Interviewer: The target is a DUF669 domain-containing protein: MATVSLKEITESSGRPYLPNGTYTLRIVEAERKVSSKGNDMVAVVAEVVEPTEVNGPNGFVEVGGVQVRDYPLIPSRSLKEYHKIFDLPEEFELEDYDEIADGIKGKAFKAVLYTKSEARMDEITGDPMIDPISNQPLATYRYNVERRLEAAPDHDLG

The starting nanobody, numbered sequentially along its chain, is: QVQLQESGGGLVQAGDSLRLSCTTSGSTIDINAYGWFRQAPGEEREFGASIDDDGYTYYADSVKGRFTISRDNAKNTVYLQMNSLKAEDTAVYYCAAKEYPTDDDEPGPMYWGQGTQVTVSS

Folding the sequences together gives this model.
């Protein structure tokens, strides 16, 4: 009977599973962006602050620092949620949005996340990704921000 | 918009090493992955190597073990270390970047550099 070691089947494929639910996120990057269709949006990159561990399929998994991305259109209900929780202007000129976006960096908020499980594909080629040691298919997770509920208190790191 | 510029190409001899650089300008906040492609005269552009935001690397069979892709986020630069070069590695090498998907862009758009020539003499 061989002992199976999960240390050799690593989390090197990246992203842990995040159960659907409420998380505290901290915004690490925010920028105004224009889509390929010409639509204005905000690129928001946040990271998980709480909880720092979740119960995954194979026991507790560290999730502090996991990055979550959100791309609300300007205007949209998603963007209105950010403006409400951070007390941002309800009216603004589009050319002022770079400054507004910069002003939310470092802010924390509670969010409802939804996780979609996917086969991991190479982003450039679209080829399926296979763990070269185990020869097993890799999976990945896509985190979606369903709701932006409220601003959260300042955190020690942020 | 992100802009890509390759450098480091040149003429080398078979067995030599060469490192290509791809410097990015503009915002990189949304870049999900970078890749290197190459195109030999009269042939179609072919995939060489890629690296994503999680650090996963992927290589075409023809370069696996000889080429290494890497990135330095502080310098906004992606590298392709090419070792044990062969005559068949002669090509114009292109850097590419792909954005994360959004509601408007599924899949995310891809951007290309202008290319740098690598010539390997036998």
């Amino acid at each position: 009977m061989a002992t199976v070691s999960l240390k050799e089947i690593t989390e090197s494929s990246g992203r842990p599973y995040l159960p659907n639910g409420t998380y505290t996120l901290r915004i690490v990057e925010a920028e105004r962006k224009v889509s390929s269709k010409g639509n204005d949006m905000v690129a928001v990159v946040a990271e998980v602050v709480e909880p720092t561990e979740v119960n995954g399929p194979n026991g507790f998994v560290e999730v502090g620092g996991v990055q979550v991305r959100d791309y609300p259109l300007i205007p949209s209900r998603s963007l209105k949620e950010y403006h409400k929780i951070f007390d941002l202007p309800e009216e603004f000129e589009l050319e002022d949005y770079d400054e507004i976006a910069d002003g939310i960096k470092g802010k924390a908020f509670k969010a409802v996340l939804y996780t979609k499980s996917e086969a991991r594909m190479d982003e450039i080629t679209g080829d399926p990704m296979i763990d070269p040691i185990s020869n097993q298919p890799l999976a990945t997770y896509r985190y979606n921000v369903e709701r932006r509920l409220e601003a959260a208190p300042d955190h020690d790191l942020g | 918009q992100v802009q890509l510029q390759e450098s480091g190409g040149g003429l080398v001899q078979a067995g030599d090493s060469l490192r290509l650089s791809c410097t990015t300008s503009g915002s990189t906040i949304d870049i999900n992955a970078y890749g290197w492609f190459r195109q030999a005269p009269g042939e179609e552009r072919e995939f060489g190597a890629s690296i994503d935001d999680d650090g996963y690397t992927y290589y075409a069979d023809s370069v696996k073990g000889r080429f290494t892709i890497s990135r330095d986020n502080a310098k906004n630069t992606v590298y392709l270390q090419m070792n044990s070069l062969k005559a068949e590695d002669t090509a114009v090498y292109y850097c590419a970047a792909k954005e994360y998907p959004t509601d408007d862009d599924e899949p995310g758009p891809m951007y290309w550099g202008q290319g740098t020539q690598v010539t390997v003499s036998s």

Designer: All structures here, and all verdicts on whether binding rises, falls or holds, are computed rather than measured.

Interviewer: What does E99D+T102P do in the binder's CDR3?

Designer: It brings a predicted loss. D99 keeps the salt bridge to target K33, while P102 still rests on target M41 and Y71 and adds a backbone hydrogen bond to R142. But the pose shifts: binder D104 leaves target S35 and K37 for a salt bridge with K116, near the like-charged E118. That trade may be unfavorable.

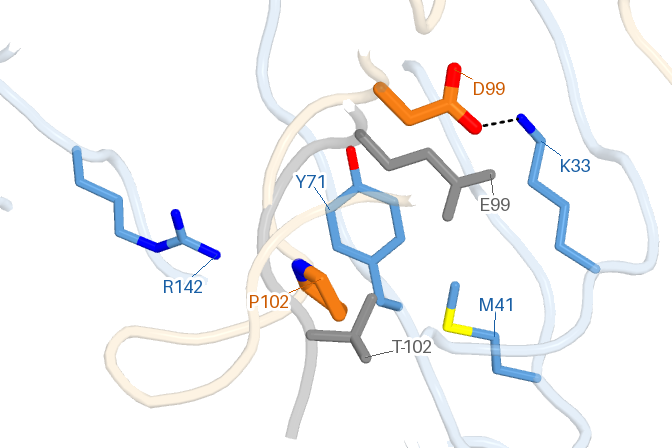
E99D+T102P with target K33, M41, Y71 and R142; close-ups show old side chains in gray, new ones in orange and target residues in blue. Each close-up shows one of several predicted models, with close polar atoms joined by dashes; some don't hold up in repeat predictions, and the text doesn't count them.

Interviewer: And D54S, in CDR2?

Designer: The modelled interface holds about level. Serine gives up the aspartate's salt bridges to target R15 and R120, but binder D53 picks up R15, which may compensate.

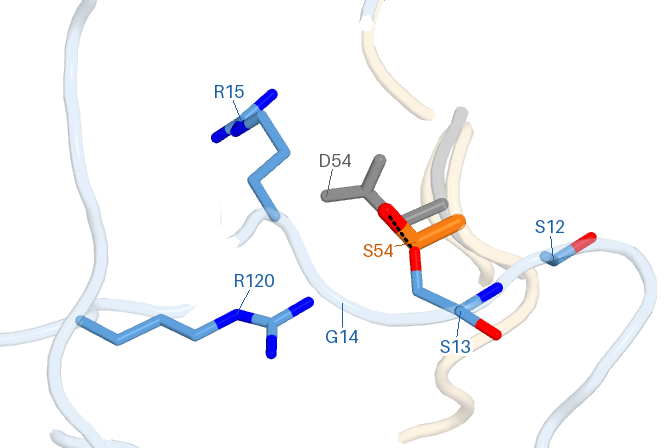
D54S with target S12, S13, G14, R15 and R120.

Interviewer: What about D54Y+D105T?

Designer: The modelled interface deteriorates. Y54 lies against target R15 and hydrogen-bonds to it, but the salt bridges are gone. In CDR3, T105 touches target S36 without the aspartate's hydrogen bonds. Either edit could be responsible.

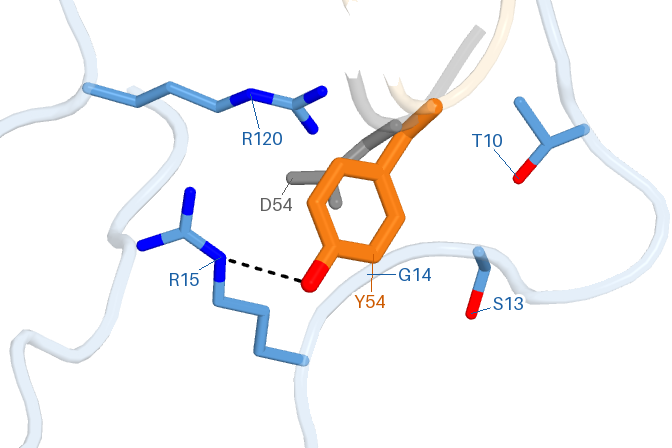
D54Y with target T10, S13, G14, R15 and R120.

Interviewer: How does S27T fare in CDR1?

Designer: Predicted binding is essentially unchanged. Threonine also carries a hydroxyl and keeps the hydrogen bond to target E31. The starting design remains the baseline.

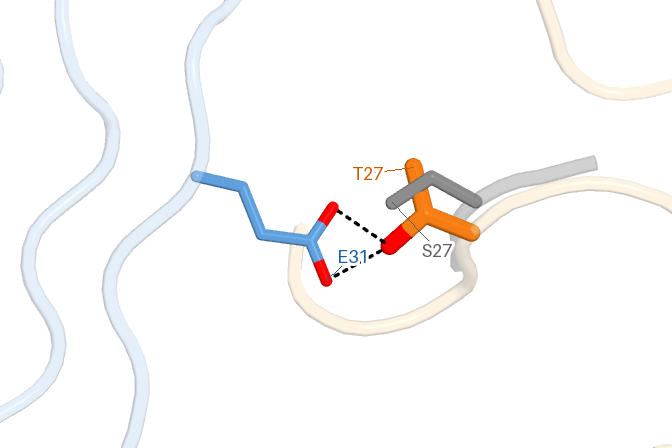
S27T with target E31.

Interviewer: Suppose CDR3 takes D104N.

Designer: That is a predicted loss. The aspartate nestles among target S35, K37, N39 and M41, hydrogen-bonding to that loop, whereas asparagine only leans on target L73. The shapes are similar, so charge or hydrogen-bond pattern probably matters in this pose.

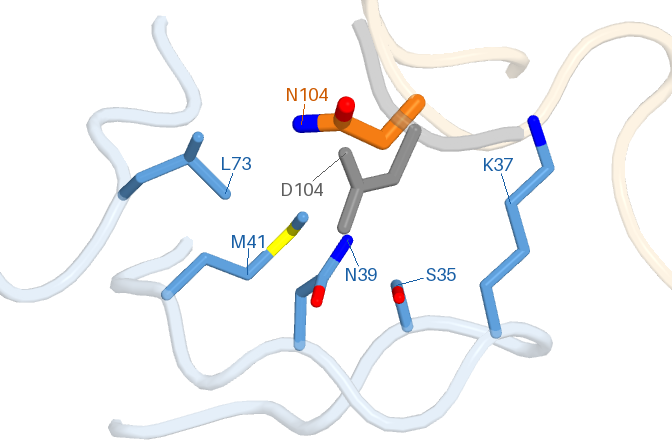
D104N with target S35, K37, N39, M41 and L73.

Interviewer: What happens with D30Q+E99D?

Designer: The modelled interface improves, and this candidate becomes the baseline. In CDR1, Q30 gives up the aspartate's salt bridge to target K33 and hydrogen bond to Y71, and merely grazes R69. D99 still pairs with K33. Meanwhile, binder T28 forms hydrogen bonds to target E29 and E31. That new hold on the strand may explain the gain, though neither edit can be credited alone.

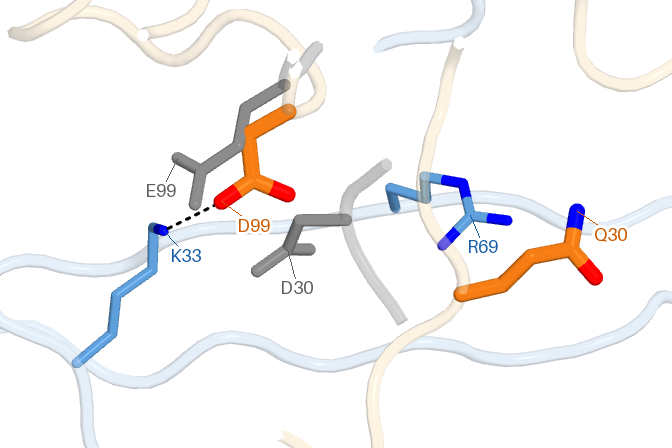
D30Q+E99D with target K33 and R69, the old binder laid onto the new pose.

Interviewer: And T102P by itself on this baseline?

Designer: It gives a large predicted loss. Proline again keeps target M41 and Y71 and adds the backbone bond to R142. However, the pose moves, and binder T28 loses target E29 and E31 as Q30 bonds to R69 and Y71. The local addition seems to come at CDR1's expense.

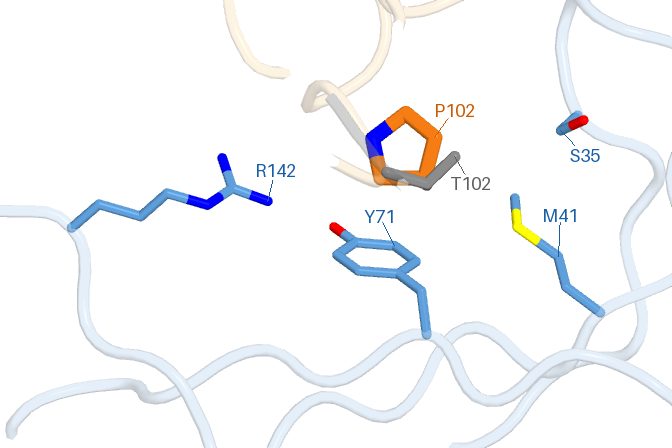
T102P with target S35, M41, Y71 and R142.

Interviewer: Where does Y34I+D99W lead?

Designer: To a sharp deterioration of the modelled interface. Binder position 34, in CDR1, only brushes target I124 with either residue. Tryptophan cannot replace the salt bridge to target K33 and finds no stable partner, and binder T28's bonds vanish too. I suspect the missing charge, but it isn't isolated.

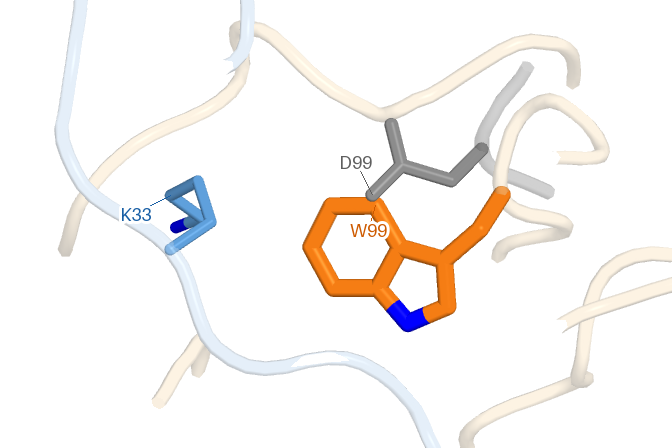
D99W with target K33.

Interviewer: Take S27N+E106D.

Designer: A predicted loss follows. N27 still hydrogen-bonds to target E31, but its neighbor T28 lets go of the strand. In CDR3, the shorter D106 scarcely reaches target R142, with which the glutamate forms a salt bridge. Both changes could contribute.

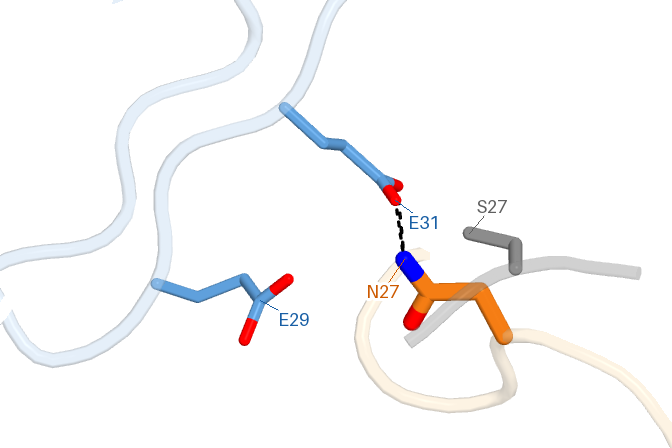
S27N with target E29 and E31.

Interviewer: What of K98N+M110F, both in CDR3?

Designer: The predicted loss is large, and the candidate has no reliable pose. In the baseline, K98 lies against target E123 and hydrogen-bonds to its backbone, while M110 lightly touches I124. Asparagine may be too short, or phenylalanine too bulky, but there are no dependable new contacts to tell us.

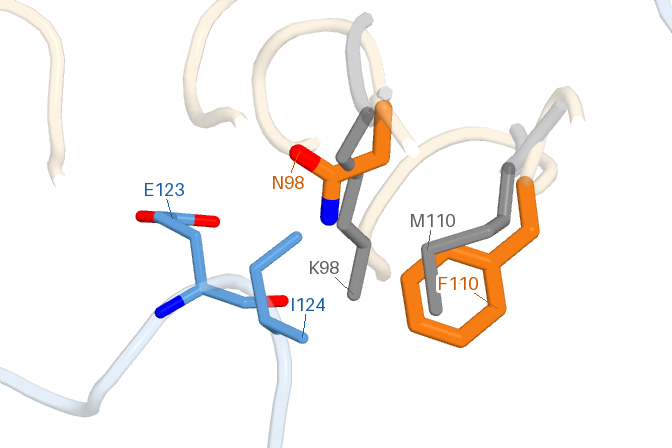
K98N+M110F with target E123 and I124, the variant laid onto the earlier design's pose.

Interviewer: How about lengthening the acids with D53E+D99E?

Designer: The modelled interface deteriorates. E53 keeps the salt bridge to target R15, and E99 the one to K33. Yet binder T28 loses its hydrogen bonds as Q30 settles against target Y71. Preserving charge apparently doesn't guarantee that CDR1 stays put.

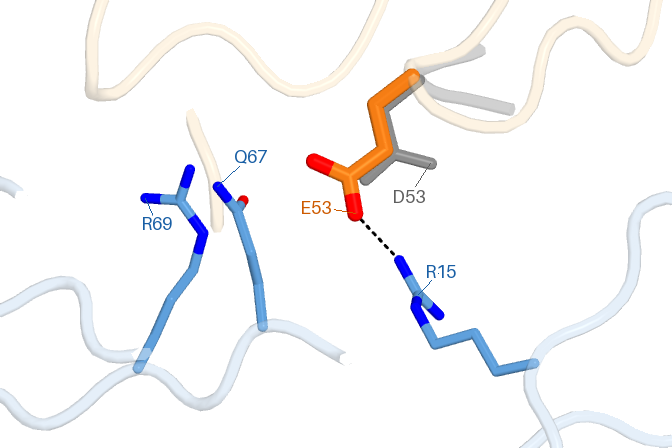
D53E with target R15, Q67 and R69.

Interviewer: What does A33Y do in CDR1?

Designer: It produces a predicted loss. Alanine fits against target E123 and I124, whereas tyrosine only skims R120 and E123. The pose shifts and binder T28's bonds go, suggesting too little room for a ring.

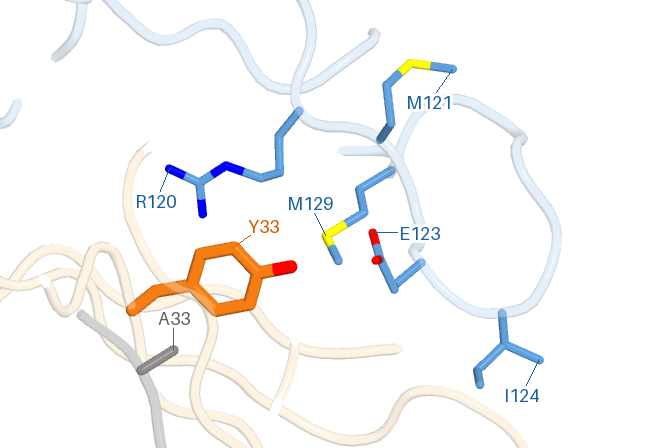
A33Y with target R120, M121, E123, I124 and M129.

Interviewer: And D52T+K98Y?

Designer: The modelled interface deteriorates severely, with no trustworthy placement of the binder. The edits remove the CDR2 acid that pairs with target R120 and the lysine that holds the backbone of target E123. Either may be an important anchor.

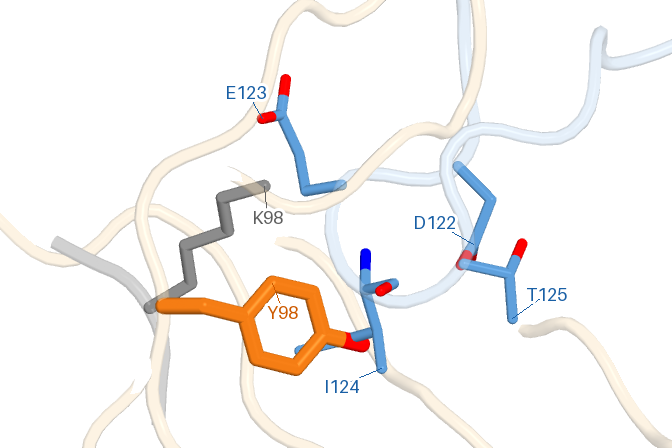
K98Y with target D122, E123, I124 and T125, the variant laid onto the earlier design's pose.

Interviewer: How does Y58H+K98D come out?

Designer: As a large predicted loss, with the pose uncertain. Y58, in CDR2, covers target D122, T125 and D127 and hydrogen-bonds to D127. Aspartate at binder position 98 would bring negative charge toward this acidic loop. Every replacement of K98 so far fares badly, though always alongside another edit.

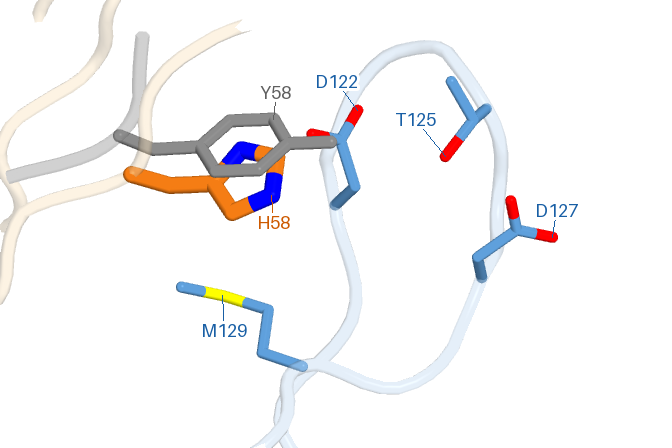
Y58H with target D122, T125, D127 and M129.

Interviewer: What about S50Y+P101D?

Designer: Here the predicted loss is steep, and no convincing pose emerges. The small S50 in CDR2 hydrogen-bonds to target D122 and sits against I124, where tyrosine might crowd the loop. P101 has little contact with target Y71 and R142, but could help shape CDR3. Their effects can't be separated.

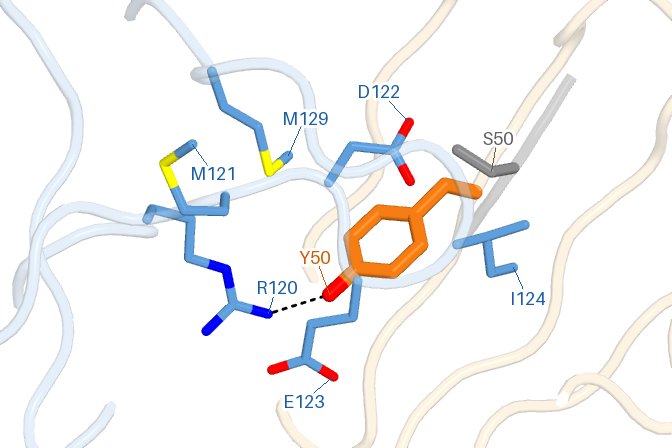
S50Y with target R120, M121, D122, E123, I124 and M129.

Interviewer: And Y58K?

Designer: That is a predicted gain, and it joins the baseline. Lysine trades the tyrosine's packing and hydrogen bond for a salt bridge with target D127. Although binder N32 loses target E123, a positive charge seems to suit this acidic loop better than the ring does.

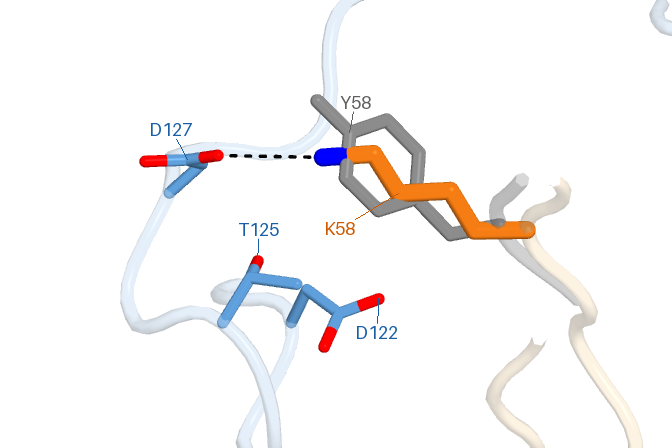
Y58K with target D122, T125 and D127.

Interviewer: What follows from Q30G+Y56F?

Designer: The modelled interface deteriorates greatly. In CDR2, F56 keeps the tyrosine's contact with target M129 and L138, exchanging T10 for R120. G30, like glutamine, hardly touches the target, but binder T28's hydrogen bonds disappear. Glycine may loosen CDR1, although the missing hydroxyl at 56 could also matter.

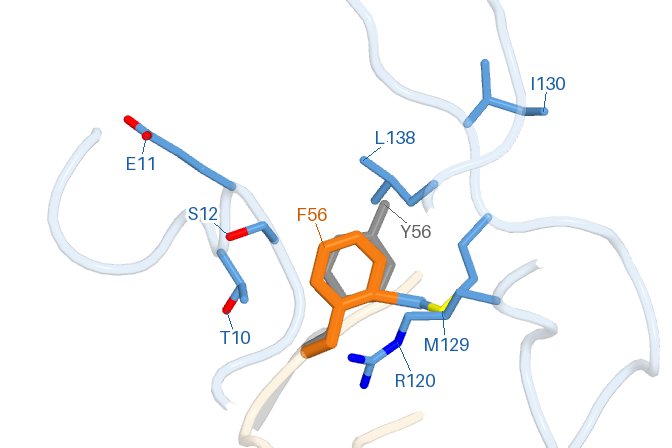
Y56F with target T10, E11, S12, R120, M129, I130 and L138.

Interviewer: And D54S+T102P?

Designer: The modelled interface improves, and both edits are kept. S54 exchanges salt bridges with target R15 and R120 for contact with S13. P102 retains target M41 and Y71, and both it and P101 make backbone hydrogen bonds to R142. Binder S27 and I29 also reach target K33. Unlike in the lone T102P candidate, binder T28 keeps its hold, so the proline's value probably depends on the surrounding sequence.

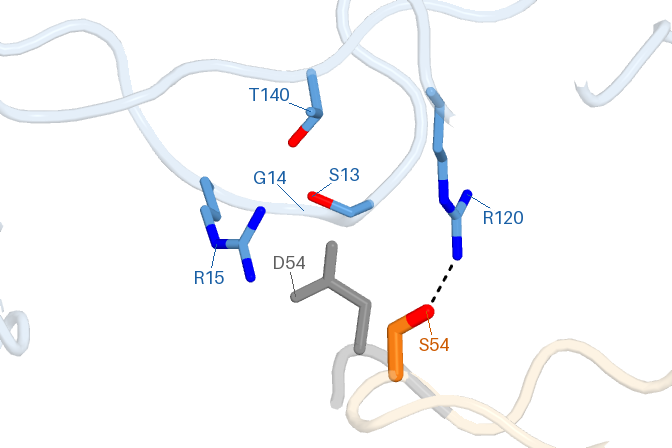
D54S with target S13, G14, R15, R120 and T140.

Interviewer: Which design is best overall?

Designer: That last candidate, carrying D30Q+D54S+Y58K+E99D+T102P. It has a confidently modelled interface and a large predicted gain over the start. Its sequence is: QVQLQESGGGLVQAGDSLRLSCTTSGSTIQINAYGWFRQAPGEEREFGASIDDSGYTKYADSVKGRFTISRDNAKNTVYLQMNSLKAEDTAVYYCAAKDYPPDDDEPGPMYWGQGTQVTVSS

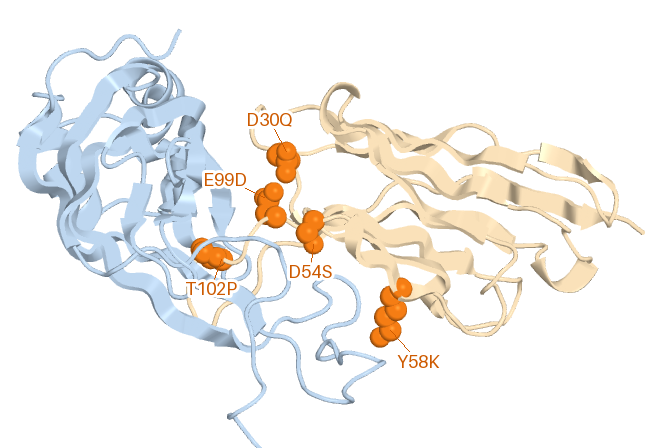
The whole final complex, with the target in pale blue, the binder in pale orange and side chains that differ from the start as orange spheres.

Interviewer: So what does this target want from a binder?

Designer: Around the target's loop from D122 to D127, the predictions favor lysine at binder position 58, facing D127, and keeping K98 against E123. Binder F37, F47 and M110 give target I124 a hydrophobic seat, with small residues at 33 and 50 alongside.

The target's basic residues suit acids: binder D52 for R120, D53 for R15, D99 for K33, and D104 for K116 and R142. With D53 serving R15, position 54 can be serine. Binder Y56 covers target R120 and M129.

Along the target's strand, the predictions favor hydroxyls at binder 27 and 28 for E31 and E29, with I29 against V45. Proline at 102 suits target M41, Y71 and R142, but only in the final combination.

They argue against bulk at binder position 33 and, less certainly because those edits come paired, against bulk at 50 or replacing K98 or the acids at 52 and 99. Finally, avoid edits that dislodge binder T28: its bonds vanish in many of the predicted losses, even when the edited residue keeps its own partner.